The target is a DUF3055 domain-containing protein from Alicyclobacillaceae: MAEGFLLYDETEQTSTRYLGYAGEHGRYDVAIINTGHFFGKRLVISIQNGRSAILNDEDAANIPYLMQAFDIRSEDEAAEFSELLLANL

The starting binder is a nanobody: EVQLLESGGGEVQPGGSLRLSCAASGFTFSKYFMHWYRQAPGKQREWVSTILRSGSTRYAESVKGRFTISRDNAKNTLYLQMSSLRAEDTAVYYCARSDSDPPHTFVWGQGTLVTVKP

Structure prediction before any mutation:
């Protein structure tokens, strides 16, 4: 048996908003989880590829960051995703 | 070869203004998003601002309302107008172009130093 320890084990009741948007440059299906675990940032999950990031409005405005965090290949898609997030966070 | 050359850095008093320029060559400037980053001594390079091909802009919260990014596609030049400068704005400022293809490698300029005196 491997030696390991639980560092924490907590359960949280959360609200989750599911949002699907068809834009000019791509389609965006996301879950936005309002959690207390990230100091006012929200957990955003791309349903299409499972990539996630813990974001606030500043992070959502940072297009290069969104491209890296969500593996978005097009700057046009990332700009559109940025606008969607900024309108709905 | 792709080149980005920043200029316009210098020393200013708190509350002062500077305009940074970035001369771009070796690529079709109008087809790319352009970015400003900065790096203060002992800190990681941080994102400051982005301008899209359309001219639409994005800003880090720490500079919003004080800095204005702009571009002149006819002159292949990116600008950063900085006003109401504070001591925490002291950094080397970098012009950047991202690659639209993975792994999204950036092309960086050499940087220009902005020093806001205490």
């Amino acid at each position: 048996m491997a030696e390991g320890f639980l560092l924490y084990d907590e359960t949280e009741q959360t609200s989750t908003r599911y949002l699907g948007y068809a834009g000019e440059h791509g389609r965006y299906d996301v879950a936005i989880i309002n959690t207390g675990h990230f100091f006012g940032k929200r957990l955003v999950i791309s349903i299409q590829n499972g990539r996630s990031a813990i974001l606030n409005d500043e992070d959502a405005a940072n297009i290069p960051y969104l491209m890296q965090a969500f593996d978005i290949r097009s700057e046009d898609e990332a700009a559109e995703f940025s606008e969607l997030l900024l309108a709905n966070l | 070869e792709v080149q980005l050359l920043e200029s316009g850095g210098g020393e200013v008093q708190p509350g002062g203004s500077l305009r940074l320029s970035c001369a771009a060559s070796g690529f079709t400037f109008s087809k790319y998003f352009m970015h400003w980053y900065r790096q203060a001594p002992g800190k990681q390079r941080e994102w400051v601002s982005t301008i899209l091909r359309s001219g639409s802009t994005r800003y880090a919260e720490s500079v919003k309302g004080r800095f204005t990014i702009s571009r002149d596609n006819a002159k292949n030049t990116l600008y950063l107008q900085m006003s109401s400068l504070r001591a925490e704005d002291t950094a080397v400022y970098y012009c950047a172009r991202s690659d639209s293809d993975p792994p999204h490698t950036f092309v960086w300029g050499q940087g220009t130093l902005v020093t806001v005196k205490p």

The site is mostly helical. It offers nonpolar surface at target Ala61, Ile63, Pro64, Met67, Ala79 and Leu86, acidic side chains at Glu58, Glu75, Asp76 and Glu83, and a hydroxyl at Ser82, with Asn62 and Arg73 in loops. Numbering runs sequentially along each chain, without an antibody scheme. All structures and binding outcomes here come from computation, and none has been measured in a laboratory. Each candidate makes one edit to the working design, the best binder so far, and is compared with it.

Problem: How does Phe33Thr, in the binder's CDR1, affect the starting design?

Solution: Predicted binding is greatly reduced. The phenylalanine ring rests against target Ile63, Glu75 and Ala79, whereas with threonine the binder cannot be placed reliably on the target. A small, polar side chain probably leaves too much of this patch uncovered. Phe33 stays.

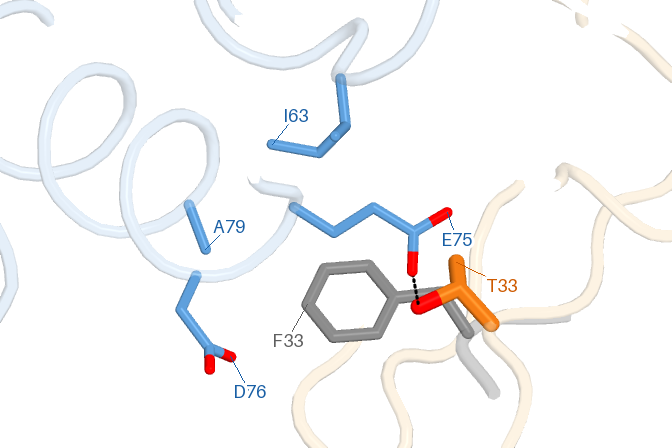
Phe33Thr, with the old side chain in gray, the new one in orange, and target Ile63, Glu75, Asp76 and Ala79 in blue. Throughout, dashed lines are the polar contacts of just the one model drawn; the text counts only contacts that most of the models share.

Problem: What happens with Phe33Val, which puts a small nonpolar side chain at the same position?

Solution: This candidate is expected to be a much weaker binder and is dropped. The ring's fit against target Ile63, Glu75 and Ala79 gives way to an uncertain binding arrangement. Valine resembles threonine without the hydroxyl, so nonpolar character alone appears insufficient.

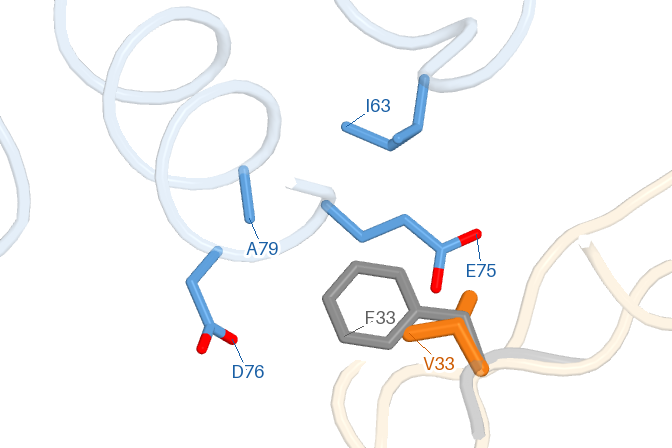
Phe33Val beside target Ile63, Glu75, Asp76 and Ala79.

Problem: His104Asp places a negative charge in CDR3. What follows?

Solution: Predicted binding is improved, and Asp104 enters the working design. Histidine lies against target Met67 and Arg73 and hydrogen-bonds to the Ile72 backbone, while aspartate has no lasting contact. Elsewhere, hydrogen bonds form from binder His35 to target Glu75 and from the binder's Glu61 backbone to target Glu58. Binder Leu52 and Pro102 lose their packing against target Ala79 and Arg73, respectively. The benefit may therefore be indirect, arising from how the rest of the interface settles.

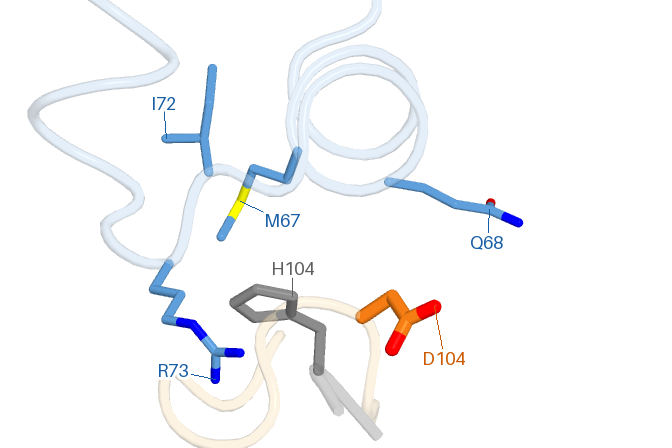
His104Asp with target Met67, Gln68, Ile72 and Arg73.

Problem: How does a different aromatic ring fare in Phe33His?

Solution: The modelled interaction gets much weaker, so Phe33 remains. Phenylalanine covers target Ile63, Glu75 and Ala79, but the histidine candidate has no dependable placement. Its smaller, more polar ring is probably a poor match for the nonpolar parts of this patch.

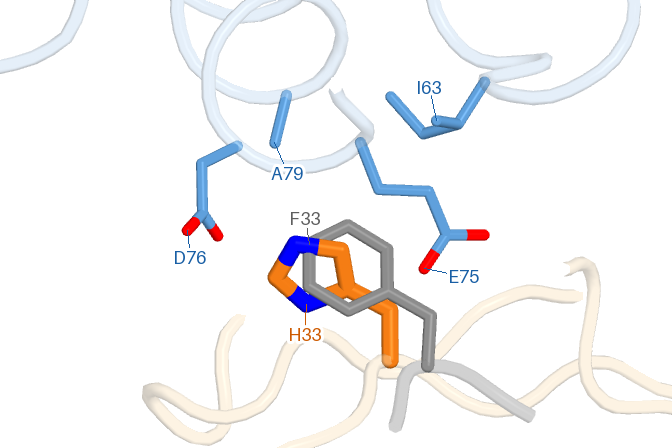
Phe33His near target Ile63, Glu75, Asp76 and Ala79.

Problem: Arg53Lys exchanges one basic residue for another in CDR2. What is the effect?

Solution: Predicted binding is essentially unchanged. Either side chain forms a salt bridge with target Asp76, which suggests that a positive charge on a long, flexible arm serves here whatever the shape of its tip. The working design keeps Arg53.

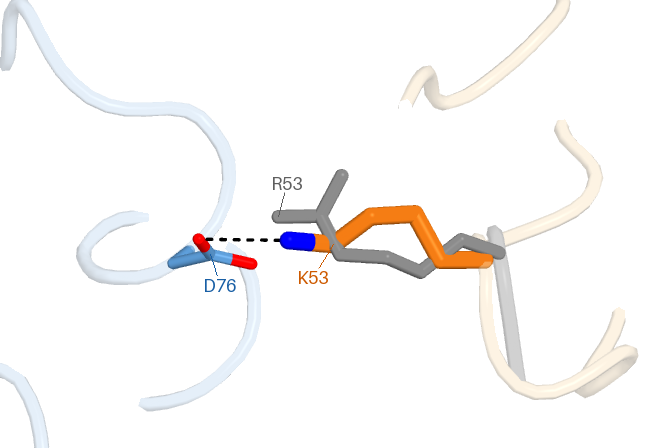
Arg53Lys and target Asp76.

Problem: What does Pro102Asp do in CDR3?

Solution: The modelled interaction gets stronger. Proline has no persistent contact in the working design, whereas aspartate forms a salt bridge with target Arg73. Pairing with this basic residue, in a site whose other charges are negative, plausibly explains the gain. Asp102 is carried forward alongside Asp104.

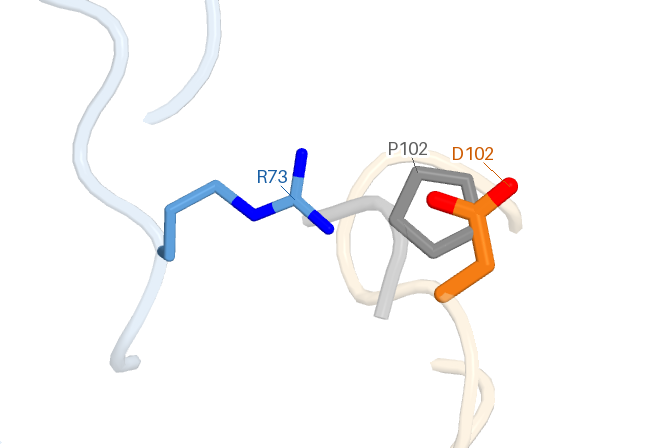
Pro102Asp and target Arg73.

Problem: With both new CDR3 aspartates in place, how does Phe33Val compare?

Solution: Predicted binding is again sharply reduced. Without the ring against target Ile63, Glu75 and Ala79, no trustworthy bound arrangement emerges. The CDR3 edits apparently cannot compensate for a short side chain here, and Phe33 is retained.

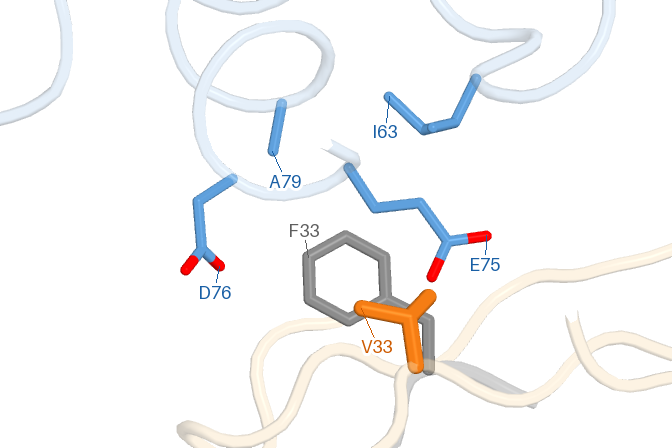
Phe33Val shown with target Ile63, Glu75, Asp76 and Ala79.

Problem: What is the outcome of Arg58Thr in CDR2?

Solution: The candidate is expected to be a far weaker binder. In the working design, arginine touches target Ala61 and Leu86, hydrogen-bonds to Ser82 and forms a salt bridge with Glu83. With threonine the binder sits differently, and this residue meets target Ile63, Ala79 and Glu83. That packing seems a poor substitute for the polar links, so Arg58 stays.

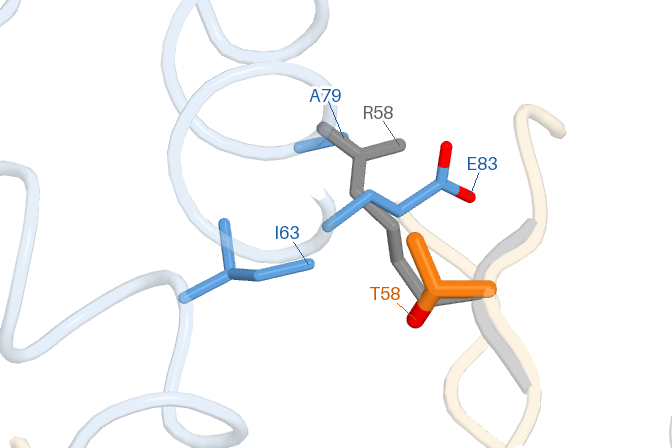
Arg58Thr with target Ile63, Ala79 and Glu83, the old binder superimposed on the new pose.

Problem: Arg58Tyr brings a ring and a hydroxyl to that position. How does it fare?

Solution: The modelled interaction gets much weaker, and the edit is discarded. Tyrosine lies against target Ala61, Ile63 and Glu83 and hydrogen-bonds to Glu83, but lacks arginine's salt bridge and its contacts with Ser82 and Leu86. Bulk and a neutral hydrogen bond apparently do not replace a positive charge near this acidic surface.

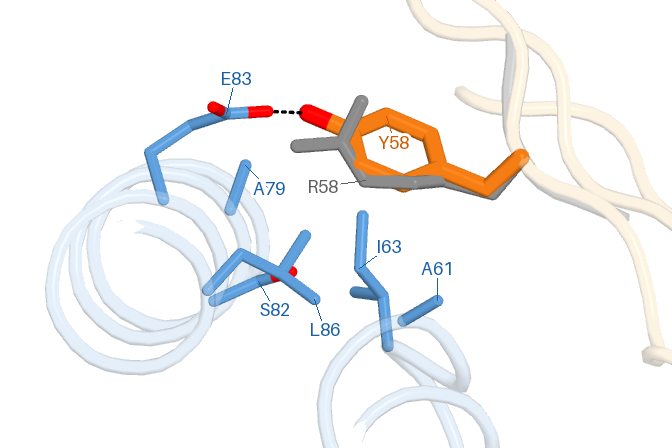
Arg58Tyr among target Ala61, Ile63, Ala79, Ser82, Glu83 and Leu86.

Problem: How does the working design respond to Phe106Ile in CDR3?

Solution: Predicted binding is reduced. Phenylalanine leans on target Pro64, while isoleucine makes no consistent contact with the target. Aromatic faces often pair well with proline rings, and losing that pairing may be the cost in this design. Phe106 is kept.

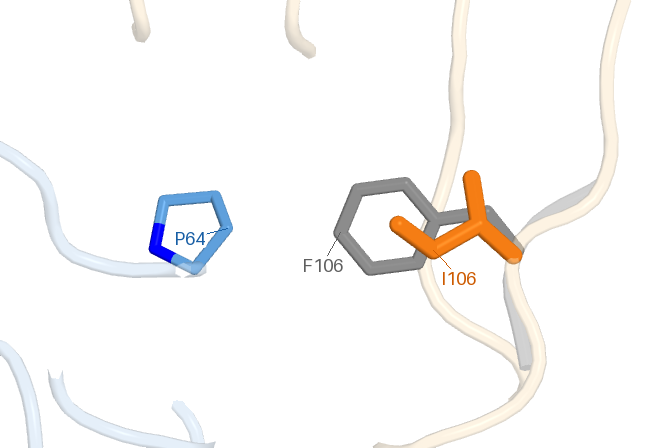
Phe106Ile and target Pro64.

Problem: What results from Arg58Ser, with its small polar side chain?

Solution: A much weaker binder is expected. Serine touches target Ala61 and hydrogen-bonds to its backbone, but arginine's links to target Ser82, Glu83 and Leu86 disappear. Serine probably lacks both the reach and the charge to engage that stretch of helix. Arg58 remains.

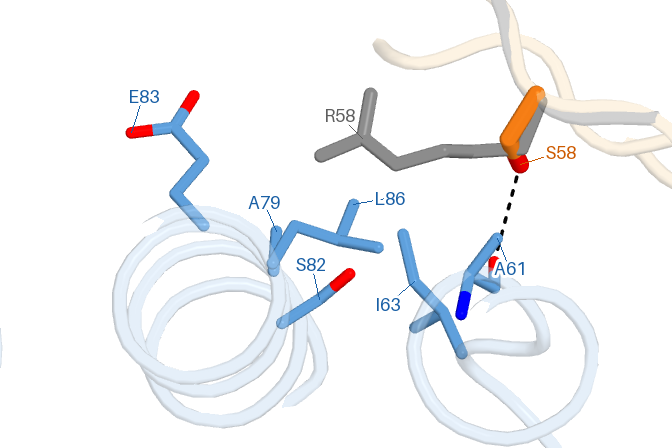
Arg58Ser with target Ala61, Ile63, Ala79, Ser82, Glu83 and Leu86.

Problem: Pro103Gly swaps a rigid CDR3 residue for a flexible one. What happens?

Solution: Predicted binding stays about the same. Proline rests against target Arg73, whereas glycine only grazes Met67 and Arg73. Neither that packing nor proline's stiffness seems to contribute much on balance. The working design continues with Pro103.

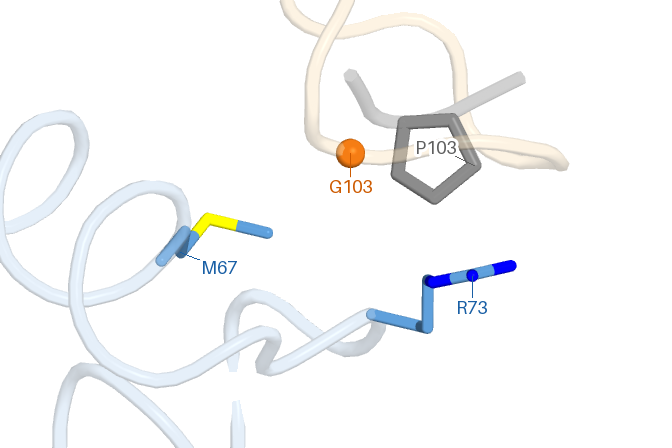
Pro103Gly beside target Met67 and Arg73.

Problem: How does Phe33Met, with its long nonpolar side chain, compare?

Solution: The modelled interaction gets weaker, and Phe33 stays. Methionine keeps the packing against target Ile63 and Glu75 and adds a hydrogen bond from its backbone to Glu75, but misses Ala79. Binder His35 loses its hydrogen bond to target Glu75, and binder Glu61 its packing against target Glu58. The penalty is milder than for threonine, valine or histidine, suggesting that nonpolar bulk does part of the ring's job.

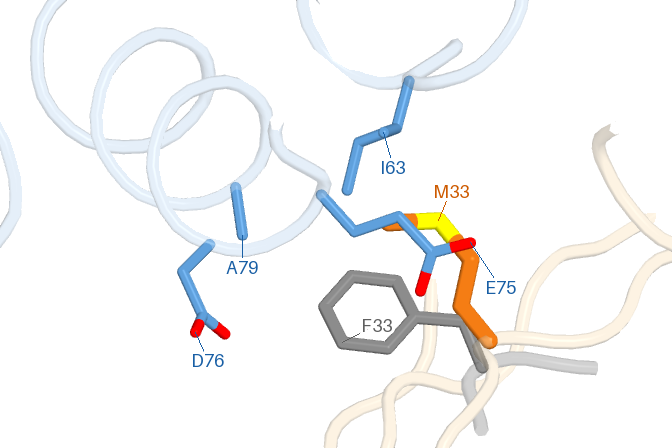
Phe33Met near target Ile63, Glu75, Asp76 and Ala79.

Problem: His35Arg introduces a positive charge in CDR1. What is the effect?

Solution: Predicted binding is greatly reduced. Histidine sits against target Pro64 and hydrogen-bonds to Glu75, but with arginine the binder's position becomes uncertain. Although arginine could in principle pair with that glutamate, it may be too long for the available space. His35 is retained.

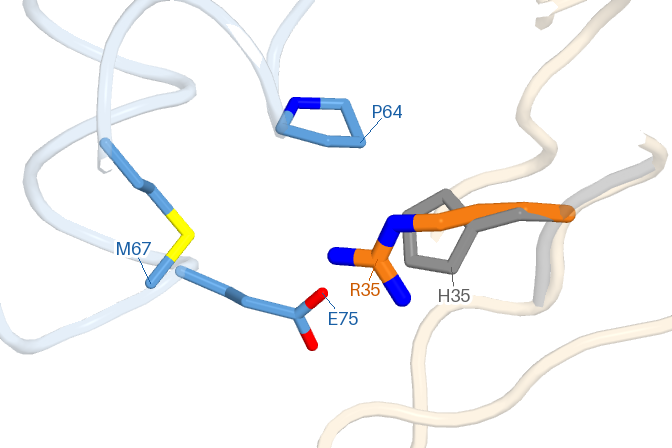
His35Arg with target Pro64, Met67 and Glu75, the candidate superimposed on the earlier design's pose.

Problem: What does Leu52Phe do in CDR2?

Solution: This candidate is expected to be a far weaker binder, so Leu52 remains. Both side chains contact target Ile63 and Ala79, and the backbone of binder Phe33 even gains a hydrogen bond to target Glu75. The contacts do not explain the decline, though a larger, stiffer side chain may fit less comfortably on a patch shared with binder Phe33.

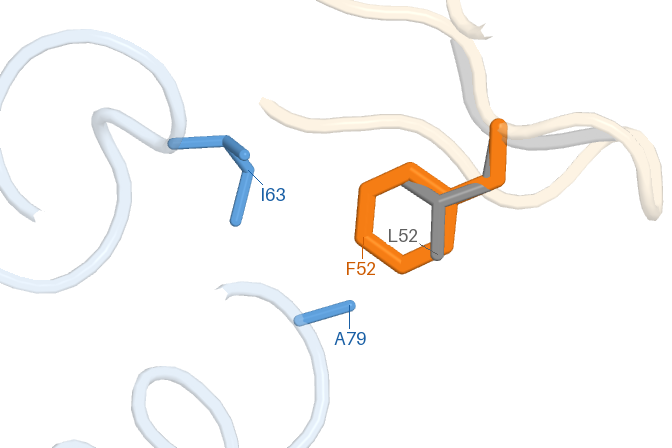
Leu52Phe beside target Ile63 and Ala79.

Problem: How does a neutral amide perform in Arg58Gln?

Solution: The modelled interaction gets much weaker. Glutamine retains only the contact with target Ala61, giving up Ser82, Glu83 and Leu86. Binder His35 also loses its hydrogen bond to target Glu75, and binder Leu52 comes away from target Ile63. Arg58 stays, and its combination of length and charge may help seat these other residues too.

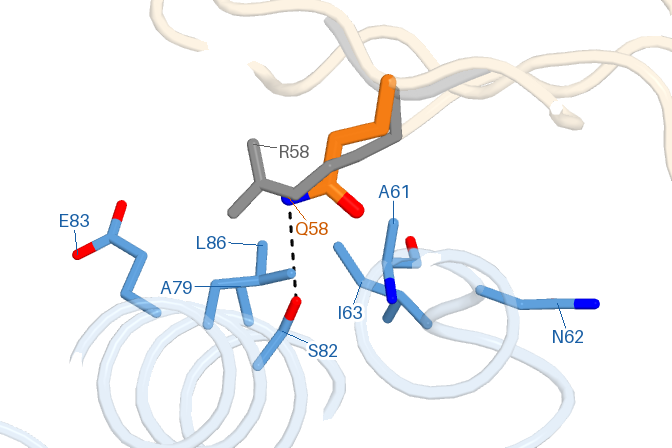
Arg58Gln among target Ala61, Asn62, Ile63, Ala79, Ser82, Glu83 and Leu86.

Problem: Thr50Val replaces a hydroxyl with a methyl group in CDR2. What follows?

Solution: Predicted binding is sharply reduced, and the edit is dropped. Threonine only brushes target Ile63 and Pro64, yet the valine candidate cannot be positioned with confidence. Such light contact does not account for so large an effect. The hydroxyl might support the shape of the binder's own surface.

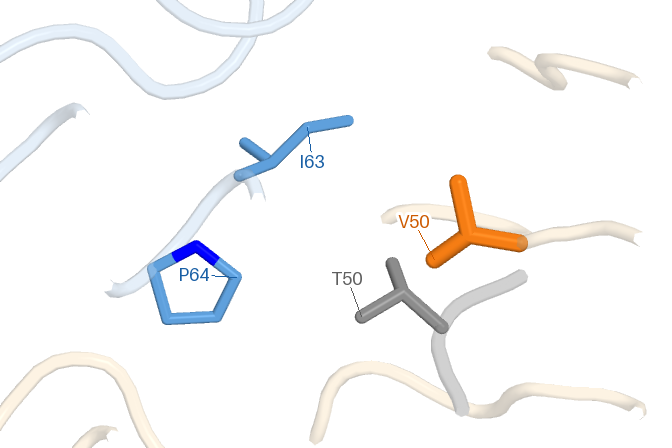
Thr50Val near target Ile63 and Pro64.

Problem: What is the outcome of Ser98His in CDR3?

Solution: The candidate is expected to be a stronger binder. Serine hydrogen-bonds to target Glu75, and histidine trades that bond for packing against both Met67 and Glu75. The larger ring plausibly fills space that serine leaves open. His98 joins the working design.

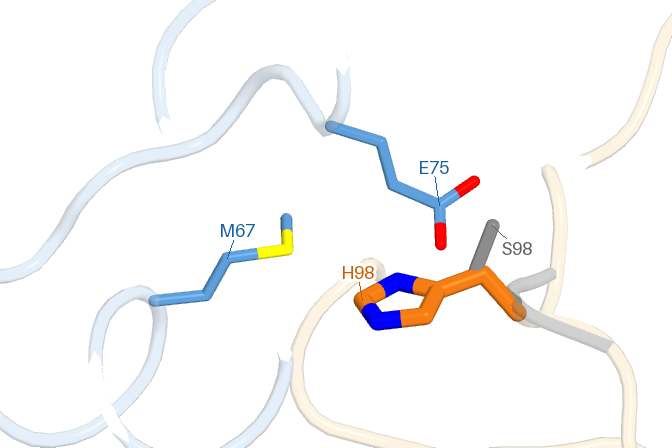
Ser98His with target Met67 and Glu75.

Problem: With binder His98 present, how does Phe106Ile compare?

Solution: Predicted binding is roughly unchanged, and Phe106 stays. Isoleucine again gives up the contact with target Pro64. The binder's Glu61 backbone loses its hydrogen bond to target Glu58, and binder His98 leaves target Met67. However, binder Asp102 regains its salt bridge with target Arg73, which is absent from the current working design, and this may offset the losses. The cost of an edit can evidently depend on its neighbours.

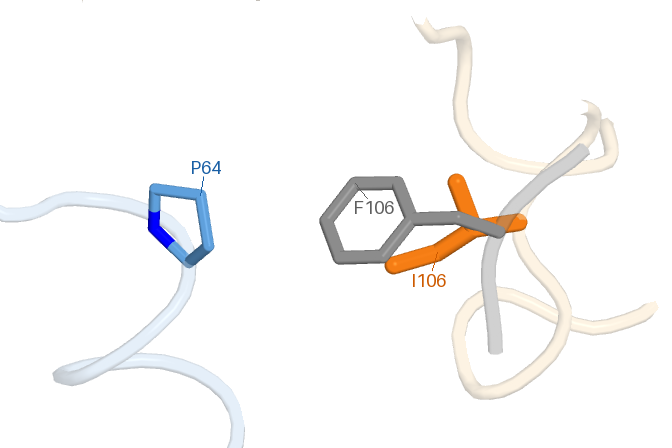
Phe106Ile shown with target Pro64.

The best design overall combines Ser98His, Pro102Asp and His104Asp and is expected to be a much stronger binder than the start. Its interface is predicted with moderate confidence.

Its sequence is: EVQLLESGGGEVQPGGSLRLSCAASGFTFSKYFMHWYRQAPGKQREWVSTILRSGSTRYAESVKGRFTISRDNAKNTLYLQMSSLRAEDTAVYYCARHDSDDPDTFVWGQGTLVTVKP

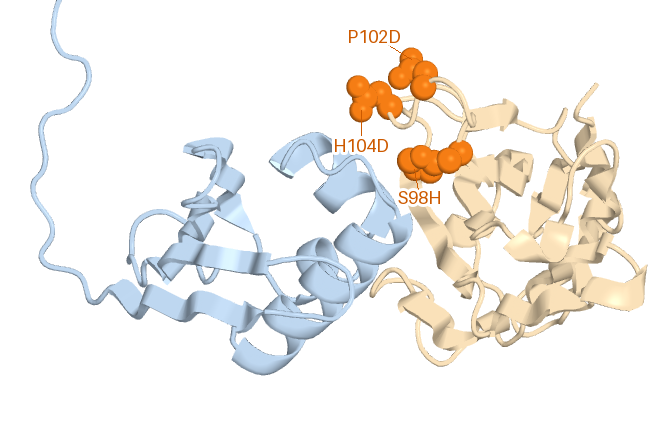
The whole final complex, with the target in pale blue, the binder in pale orange and the side chains that differ from the start as orange spheres.

Against this target, the predictions favor a closely fitted nonpolar centre. Binder Phe33 and Leu52 cover target Ile63 and Ala79, while binder His35, Trp47 and Phe106 gather around target Pro64, although Trp47 is never varied. Position 33 does best with phenylalanine, position 52 with leucine, and position 35 with a histidine that can hydrogen-bond to target Glu75. The preference for a ring at binder position 106 depends on context.

Around that centre, the predictions favor arginine at binder position 58, near target Ser82 and Glu83, and either arginine or lysine at 53, facing target Asp76. In CDR3 they favor histidine at 98, against target Met67 and Glu75, and aspartates at 102 and 104, while 103 tolerates glycine. The salt bridges to target Arg73 and Glu83 appear in some models but not in that of the best design, so charge pairing is probably only part of the explanation. The binder edits to avoid, by these predictions, are small or polar residues at 33, neutral replacements at 58, arginine at 35, phenylalanine at 52 and valine in place of Thr50.